# Shaping a minibinder against a DUF5318 protein

The target was a DUF5318 domain-containing protein from Acidimicrobiales, possibly just one domain of it. Its site comprised a short strand and the helix that follows.

Target sequence: MFRVPPAATSSSEGHVDYRLARASVLADFRGGVLDLADVCEAHPELVRAARAVGREVQGDCPICERAKLVHVTYVFGPRLPKYGRCISLRGELARLAKRPGTHVAYIVEVCQACSWNHLLRRSTLERSAESQEPNPATESTSDPD

The starting binder, 91 residues long: MITVKIKIEPIRRGGKRKFALELTIEIEVGERKYRLEYVSKKGKIDVDLVKDVLEEILREEEGKVRDPKEFYERVLRRLEEELEELRRRLQ

This is the structural model for those sequences.
């Protein structure tokens, strides 16, 4: 039986920030615990996606320092591929968020030159926007301190 | 809200017995909740990595936190308390 990759959220929130994990991997690389083969291991399909639809950002690759990093977004959810749907258009996230079921977006950084990659963030898409209306007016038993 | 938890897991690496420390920090800053995860396979938590990430988060949330220095110090104090407890249990 096949489980959907970590699209399932833990009980508390749908947002995970991977910057601490990223910092740890980079520290291990600089300290010699990890080598290039350990950190420059992006799957060829991920590198291809980065070239085709990735969004270049201002930061340089922390491994090779020869190229700007590119961000790629994948969404997981019902009736999407098991390896995720790579997002190429800005409105796609909003459309997916409106579909039934739980959708989870992952943002990954990729270096096209050396194949460094790391997750940056996981977010459950936008179902919480519909619950905004019953917000502080309805249910809060304490002040917003 | 500040939650800091450290879990100990035995690991096998190259035939040697070692343990990993899993650190989870959950915090609310401004309107956002952050869950920060870190696994150390060296049996220690690198506090400087946590500091760097917290500073980055507080810069991104500038103006949305009433007392950023106090918040930063509270998170680090909770981390230190968890590390002290861990050290006592490993004795």
């Amino acid at each position: 039986m096949f489980r959907v990759p970590p699209a399932a959220t833990s009980s508390s929130e749908g947002h995970v920030d991977y910057r601490l994990a990223r910092a740890s991997v980079l520290a291990d690389f600089r300290g010699g615990v990890l080598d290039l083969a350990d950190v420059c291991e992006a799957h060829p399909e991920l590198v291809r996606a980065a070239r085709a639809v990735g969004r270049e950002v201002q930061g340089d690759c922390p491994i090779c320092e020869r190229a700007k990093l590119v961000h790629v977004t994948y969404v997981f959810g019902p009736r999407l591929p098991k390896y995720g749907r790579c997002i190429s258009l800005r409105g796609e996230l909003a459309r997916l968020a409106k579909r039934p079921g739980t959708h989870v977006a992952y943002i990954v950084e990729v270096c096209q030159a050396c194949s460094w990659n790391h997750l940056l963030r996981r977010s459950t898409l936008e179902r919480s926007a519909e619950s905004q209306e019953p917000n502080p007016a309805t249910e809060s038993t304490s002040d917003p301190d | 809200m500040i939650t800091v938890k450290i879990k100990i897991e035995p690991i096998r690496r190259g035939g040697k017995r070692k343990f990993a420390l899993e650190l989870t920090i959950e915090i609310e800053v401004g309107e956002r909740k952050y869950r920060l995860e870190y696994v150390s396979k060296k049996g220690k938590i690198d506090v400087d990595l946590v500091k760097d990430v917290l500073e980055e988060i507080l810069r991104e949330e500038e103006g949305k936190v009433r007392d950023p220095k106090e918040f930063y110090e509270r998170v680090l104090r909770r981390l230190e308390e968890e590390l002290e407890e861990l050290r006592r249990r490993l004795q």

The binder's third strand paired with the target's H15 to D17 segment, while its helix lay against the target's R19 to S24 stretch. All structures and effects here were computed, with predicted complexes judged at their interface, and none was measured. Each step made replacements in the reference, meaning the best binder so far.

## The helix and its surroundings

We began with E to S at position 60, where the glutamate formed a salt bridge with the target's R19. The modelled interaction got weaker. Serine kept no stable contact, probably being too short and lacking the charge to hold arginine.

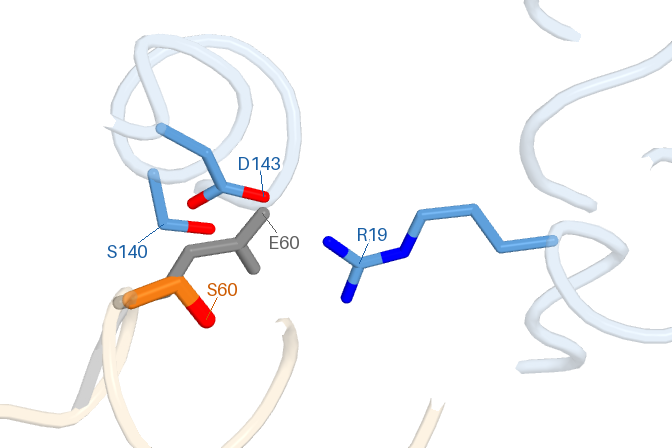
E to S at position 60 near target R19, with the old binder overlaid on the new pose (old side chain gray, new orange, target residues blue). Throughout, dashed lines are the polar contacts of just the one model drawn; the text goes by what most predictions agree on, which may be fewer bonds.

Next came E to Y at position 56, another partner of the target's R19. Predicted affinity fell sharply. The binder could not be placed reliably, perhaps because a bulky neutral ring had displaced a complementary charge.

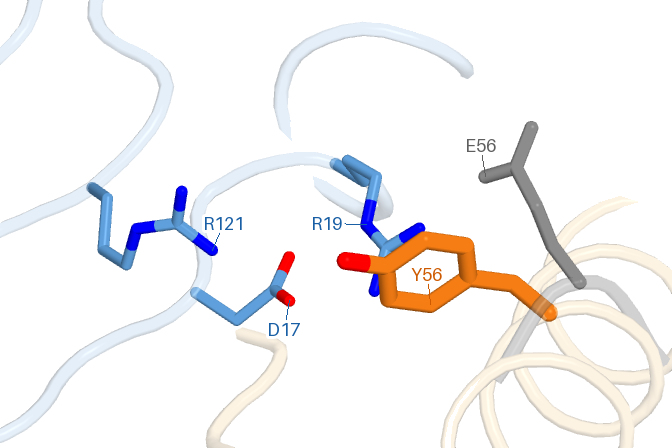
E to Y at position 56, overlaid on the earlier pose, with target D17, R19 and R121.

Then we had I to Y at position 57, which only grazed the target's R19. This was a poorer predicted binder. Tyrosine packed against R19, and the binder's Y34 reached the target's H15, but the binder's E56 lost its salt bridge, which may have outweighed those gains.

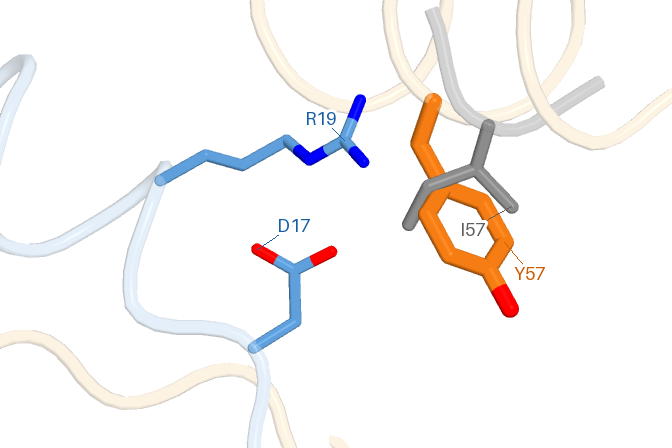
I to Y at position 57, with target D17 and R19.

On the second strand, L to Y at position 23 replaced a residue that brushed the target's L20. Predicted affinity was essentially unchanged. Tyrosine made no lasting contact, suggesting that this position contributed little.

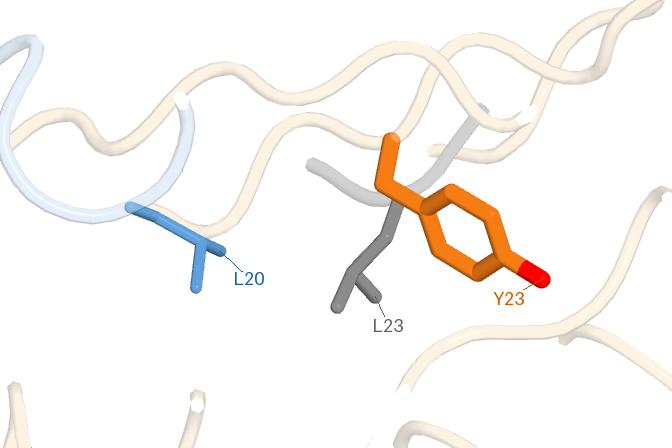
L to Y at position 23, with target L20.

## The paired strand and the helix beside it

The next step combined R to W at position 35, E to Q at position 37 and L to P at position 49. On the target, the arginine touched E13 and V16, the glutamate V16, and the leucine A23 and S24; the first two also made backbone hydrogen bonds, to D17 and A21 respectively. The calculation strongly disfavored the combination. No dependable pose emerged. Proline disrupts helices, but its effect was not isolated.

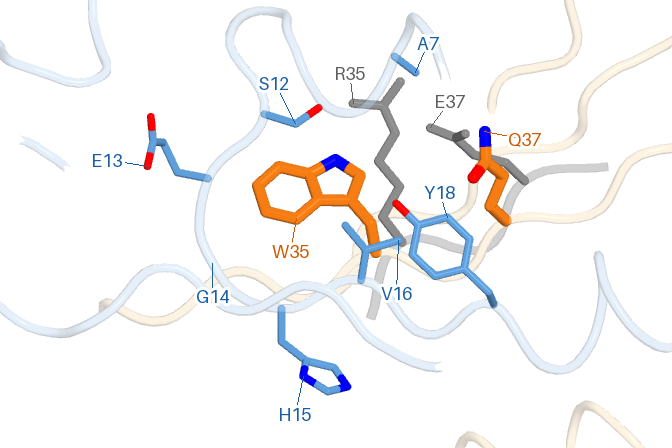
R to W at position 35 and E to Q at position 37, with target E13, H15, V16 and Y18.

Around the target's R19 came E to V at position 56, I to K at position 57 and E to D at position 60, replacing both salt-bridging glutamates and the lightly touching isoleucine. By the model, binding became far less likely. The pose was uncertain; plausibly, less acidic reach and an added positive charge suited arginine poorly.

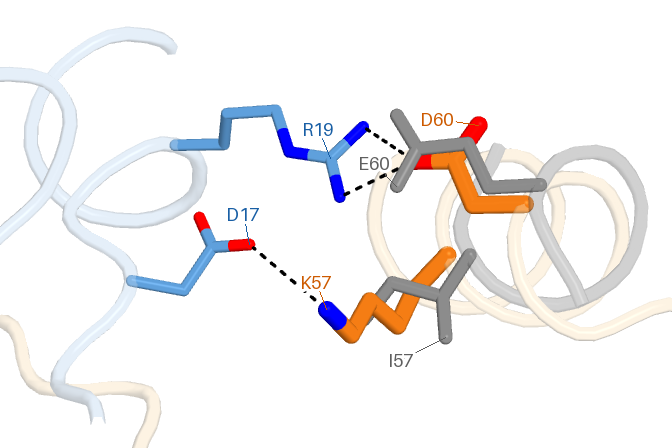
I to K at position 57 and E to D at position 60, with target D17 and R19.

Along the strand came R to T at position 35, L to S at position 36 and E to I at position 37. The old residues paired with the target's backbone and covered its E13, V16, D17 and L20. The modelled interaction got much weaker. No convincing complex formed, suggesting that these side chains collectively mattered alongside the backbone.

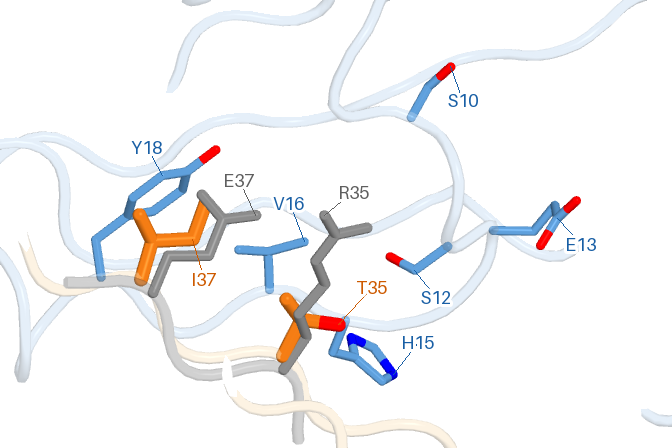
R to T at position 35 and E to I at position 37, with target E13, H15, V16 and Y18.

Further along, S to K at position 40 replaced a serine without any steady contact. The calculation favored it, and this became the reference. Lysine formed a salt bridge with the target's D28, taking over from the binder's K42, while the binder's Y38 gained packing on the target's A21. A strand may have positioned the charge better than a loop did.

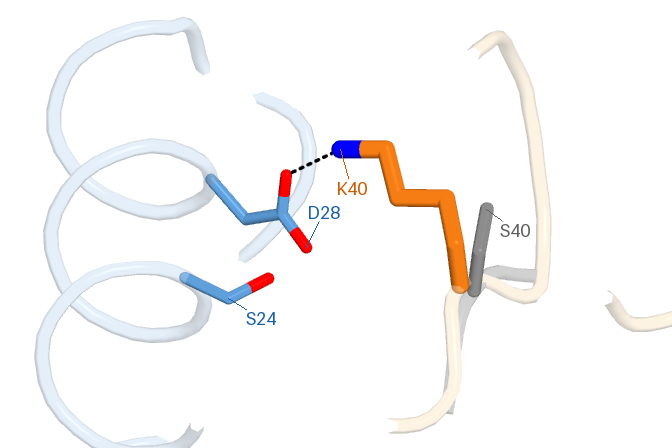
S to K at position 40, with target S24 and D28.

With K40 carried forward, we tried L to F at position 36, which now rested on the target's D17. Predicted affinity dropped steeply. Phenylalanine still touched D17 and the binder's I57 gained packing on the target's R19, but the binder's Y34, L49 and E56 lost contacts with D17, A27 and R19 respectively. The ring apparently fitted badly among these particular neighbors.

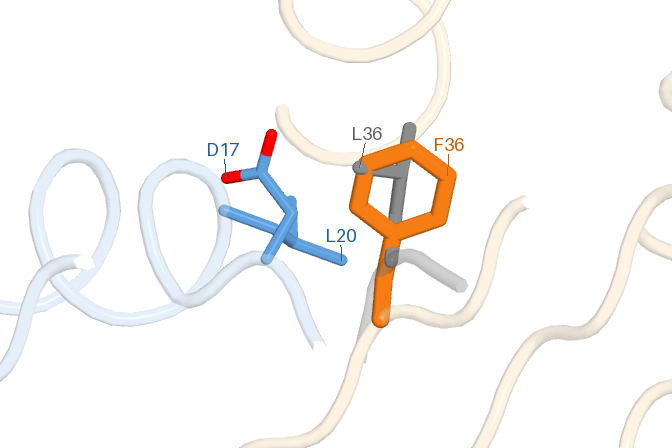
L to F at position 36, with target D17 and L20.

Then came R to A at position 35, L to M at position 36 and L to F at position 49. The arginine bridged to the target's E13, bonded to its D17 backbone and lay near its like-charged R122; the leucines touched D17 and the A23, S24, A27 patch, respectively. The result was a poorer predicted binder. In a shifted pose, alanine kept the backbone bond, methionine reached the target's L20, A21 and S24, and phenylalanine covered the same patch. New hydrogen bonds elsewhere perhaps failed to offset losing the salt bridge and some of the binder's Y38 packing.

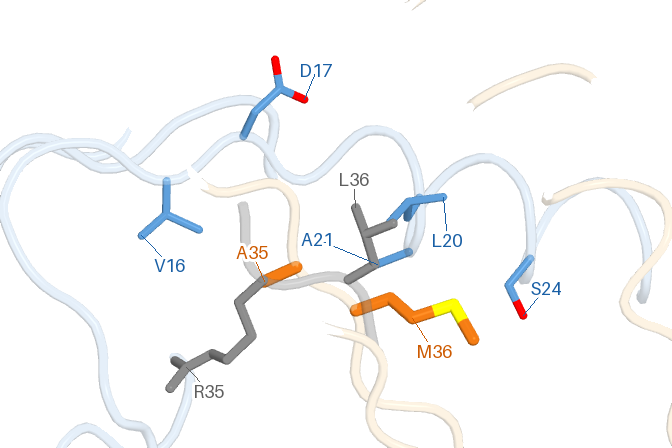
R to A at position 35 and L to M at position 36, with the old binder overlaid on the new pose, near target V16, D17, L20, A21 and S24.

We then tried L to V at position 49 alone, over the target's A23, S24 and A27. The modelled interaction weakened greatly. Of these, valine reached only A23; it was probably too short, and it also suits helices less well.

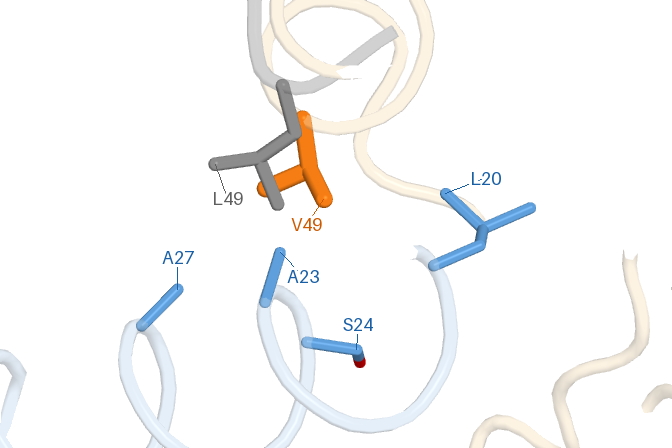
L to V at position 49, with target L20, A23, S24 and A27.

## The second strand

E to A at position 22 changed a residue with no stable target contact. The calculation disfavored it heavily. Alanine made none either, so the contacts left this unexplained.

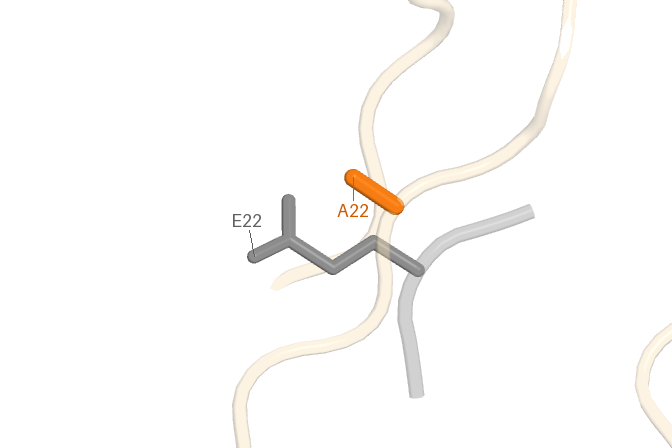
E to A at position 22, with no target residue close enough to draw.

## Along the target's helix

One step joined E to Y at position 37, K to R at position 40 and E to R at position 56. The first residue skimmed the target's V16, D17, L20 and A21; the others bridged to its D28 and R19, respectively. Predicted affinity fell. Tyrosine packed on the target's Y18 and R40 kept the D28 bridge, but R56 made no steady contact. Reversing the charge beside R19 was a plausible cause, though not tested alone.

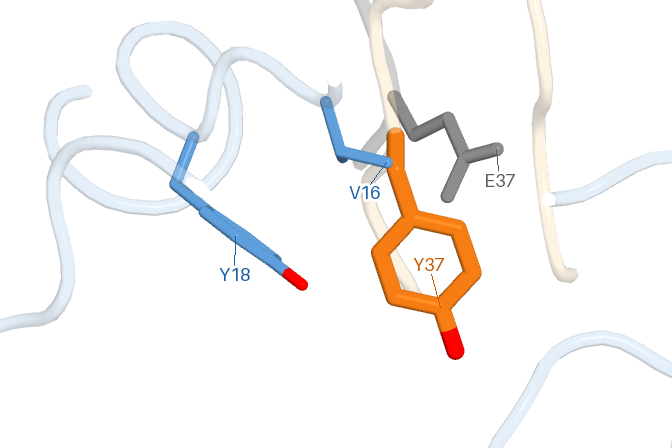
E to Y at position 37, with target V16 and Y18.

Next were Y to F at position 38, V to Y at position 53 and E to R at position 60. On the target, the tyrosine covered L20, A21 and S24, the valine touched R19 and L20, and the glutamate bridged to R19. The model made this variant much less likely to bind. Its placement was unresolved; crowding at position 53 and repulsion at position 60 were both possible.

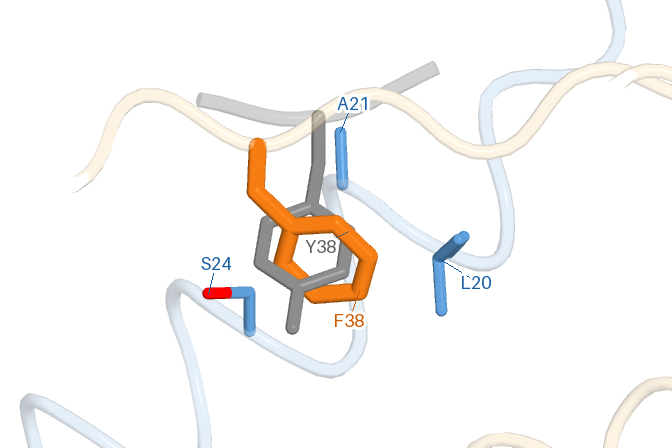
Y to F at position 38, overlaid on the earlier pose, with target L20, A21 and S24.

The same residues around the target's R19 to S24 then underwent Y to I at position 38, V to Q at position 53 and E to Y at position 60. This was a far poorer predicted binder. The pose moved: glutamine packed on the target's L20 and A23, but isoleucine only grazed S24 and tyrosine only grazed R19. The binder's V50 also left L20. Thinner nonpolar packing and the missing salt bridge probably both hurt.

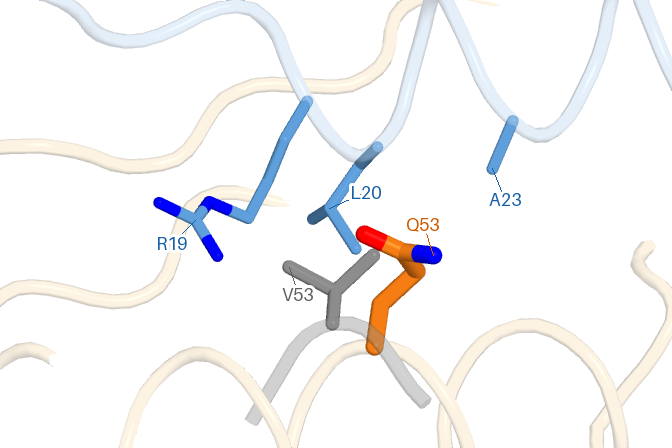
V to Q at position 53, with target R19, L20 and A23.

Another step brought Y to M at position 38, K to Q at position 40 and I to V at position 57, altering the cover over the target's L20, A21 and S24, the bridge to D28 and a slight touch on R19. Predicted affinity plunged. No trustworthy pose was found; losing the charge facing D28 may have contributed.

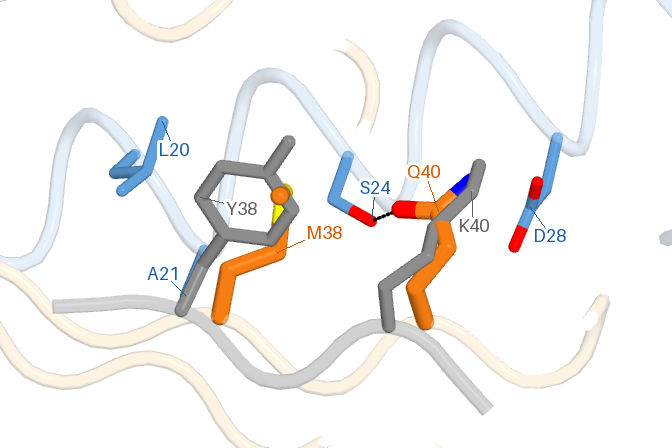
Y to M at position 38 and K to Q at position 40, with target L20, A21, S24 and D28.

Y to L at position 38 then came alone, at that same L20, A21 and S24 patch on the target. The modelled interaction became far weaker. The binder had no reliable placement, perhaps because leucine left a gap in these surroundings.

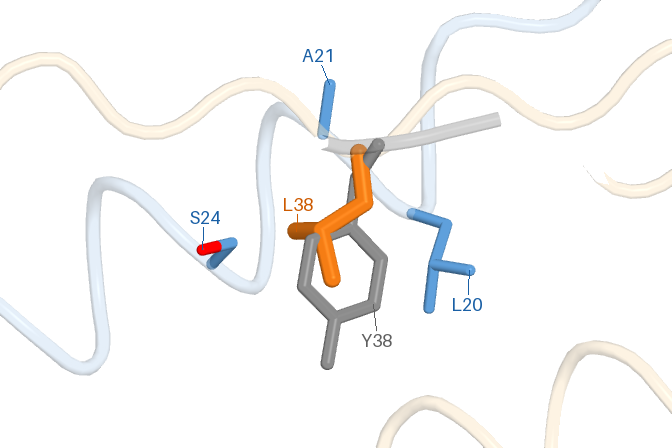
Y to L at position 38, with target L20, A21 and S24.

We then combined L to F at position 36, Y to L at position 38 and L to I at position 58. The first residue touched the target's D17, the second its L20, A21 and S24, and the third nothing consistently. Predicted affinity rose, making this the reference. In a shifted pose, phenylalanine covered D17 and L20, leucine kept the tyrosine's partners, and isoleucine stayed out of contact. The binder's V53 gained the target's A23 and I57 gained R19, while L49 lost A23 and A27. Both strand replacements had been strongly disfavored alone, so their swapped bulk may have been complementary, though position 58 could also have mattered.

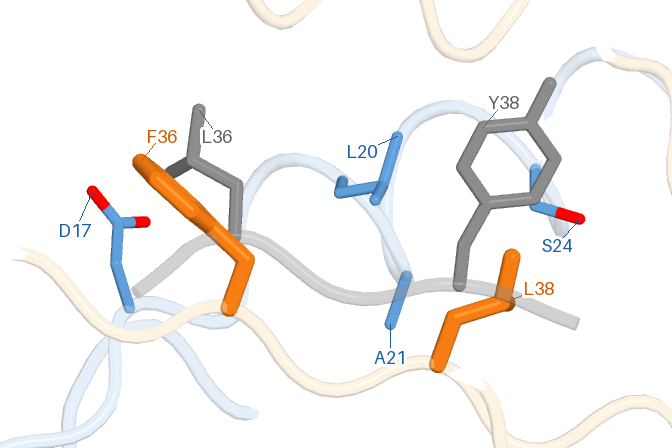
L to F at position 36 and Y to L at position 38, with target D17, L20, A21 and S24.

## The whole interface

That design, carrying K40, F36, L38 and I58, was the best overall: a far better predicted binder than the start, with a confidently modelled interface.

Final sequence: MITVKIKIEPIRRGGKRKFALELTIEIEVGERKYRFELVKKKGKIDVDLVKDVLEEIIREEEGKVRDPKEFYERVLRRLEEELEELRRRLQ

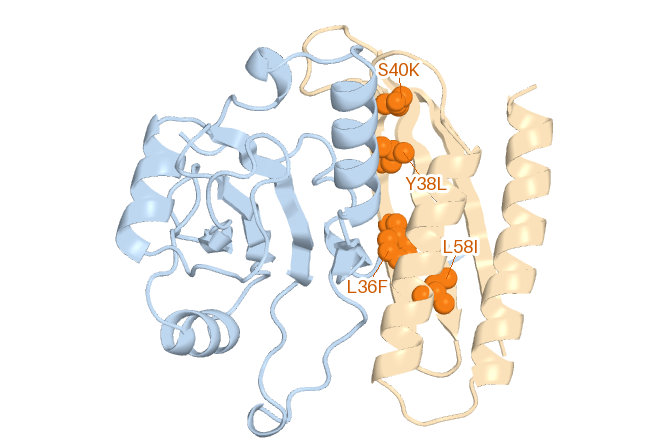
The final complex, with the target pale blue, the binder pale orange and side chains differing from the start as orange spheres.

The predictions favored a binder strand paired with the target's backbone at D17, and nonpolar side chains at binder positions 36, 38, 50 and 53 around the target's L20. Positions 36 and 38 were best considered together, apparently suiting one ring and one leucine. Leucine at position 49 met the target's S24, and isoleucine at position 57 met its R19.

Around that core, the predictions favored complementary charges: the binder's R35 facing the target's E13, K40 facing D28, and E60 facing R19. They also supported keeping the binder's E56, although its salt bridge was absent from the final interface, and E22, for reasons unknown. They argued against removing or reversing the acidic charges near the target's R19, shortening the binder's L49, or changing the bulk at position 36 or 38 in isolation.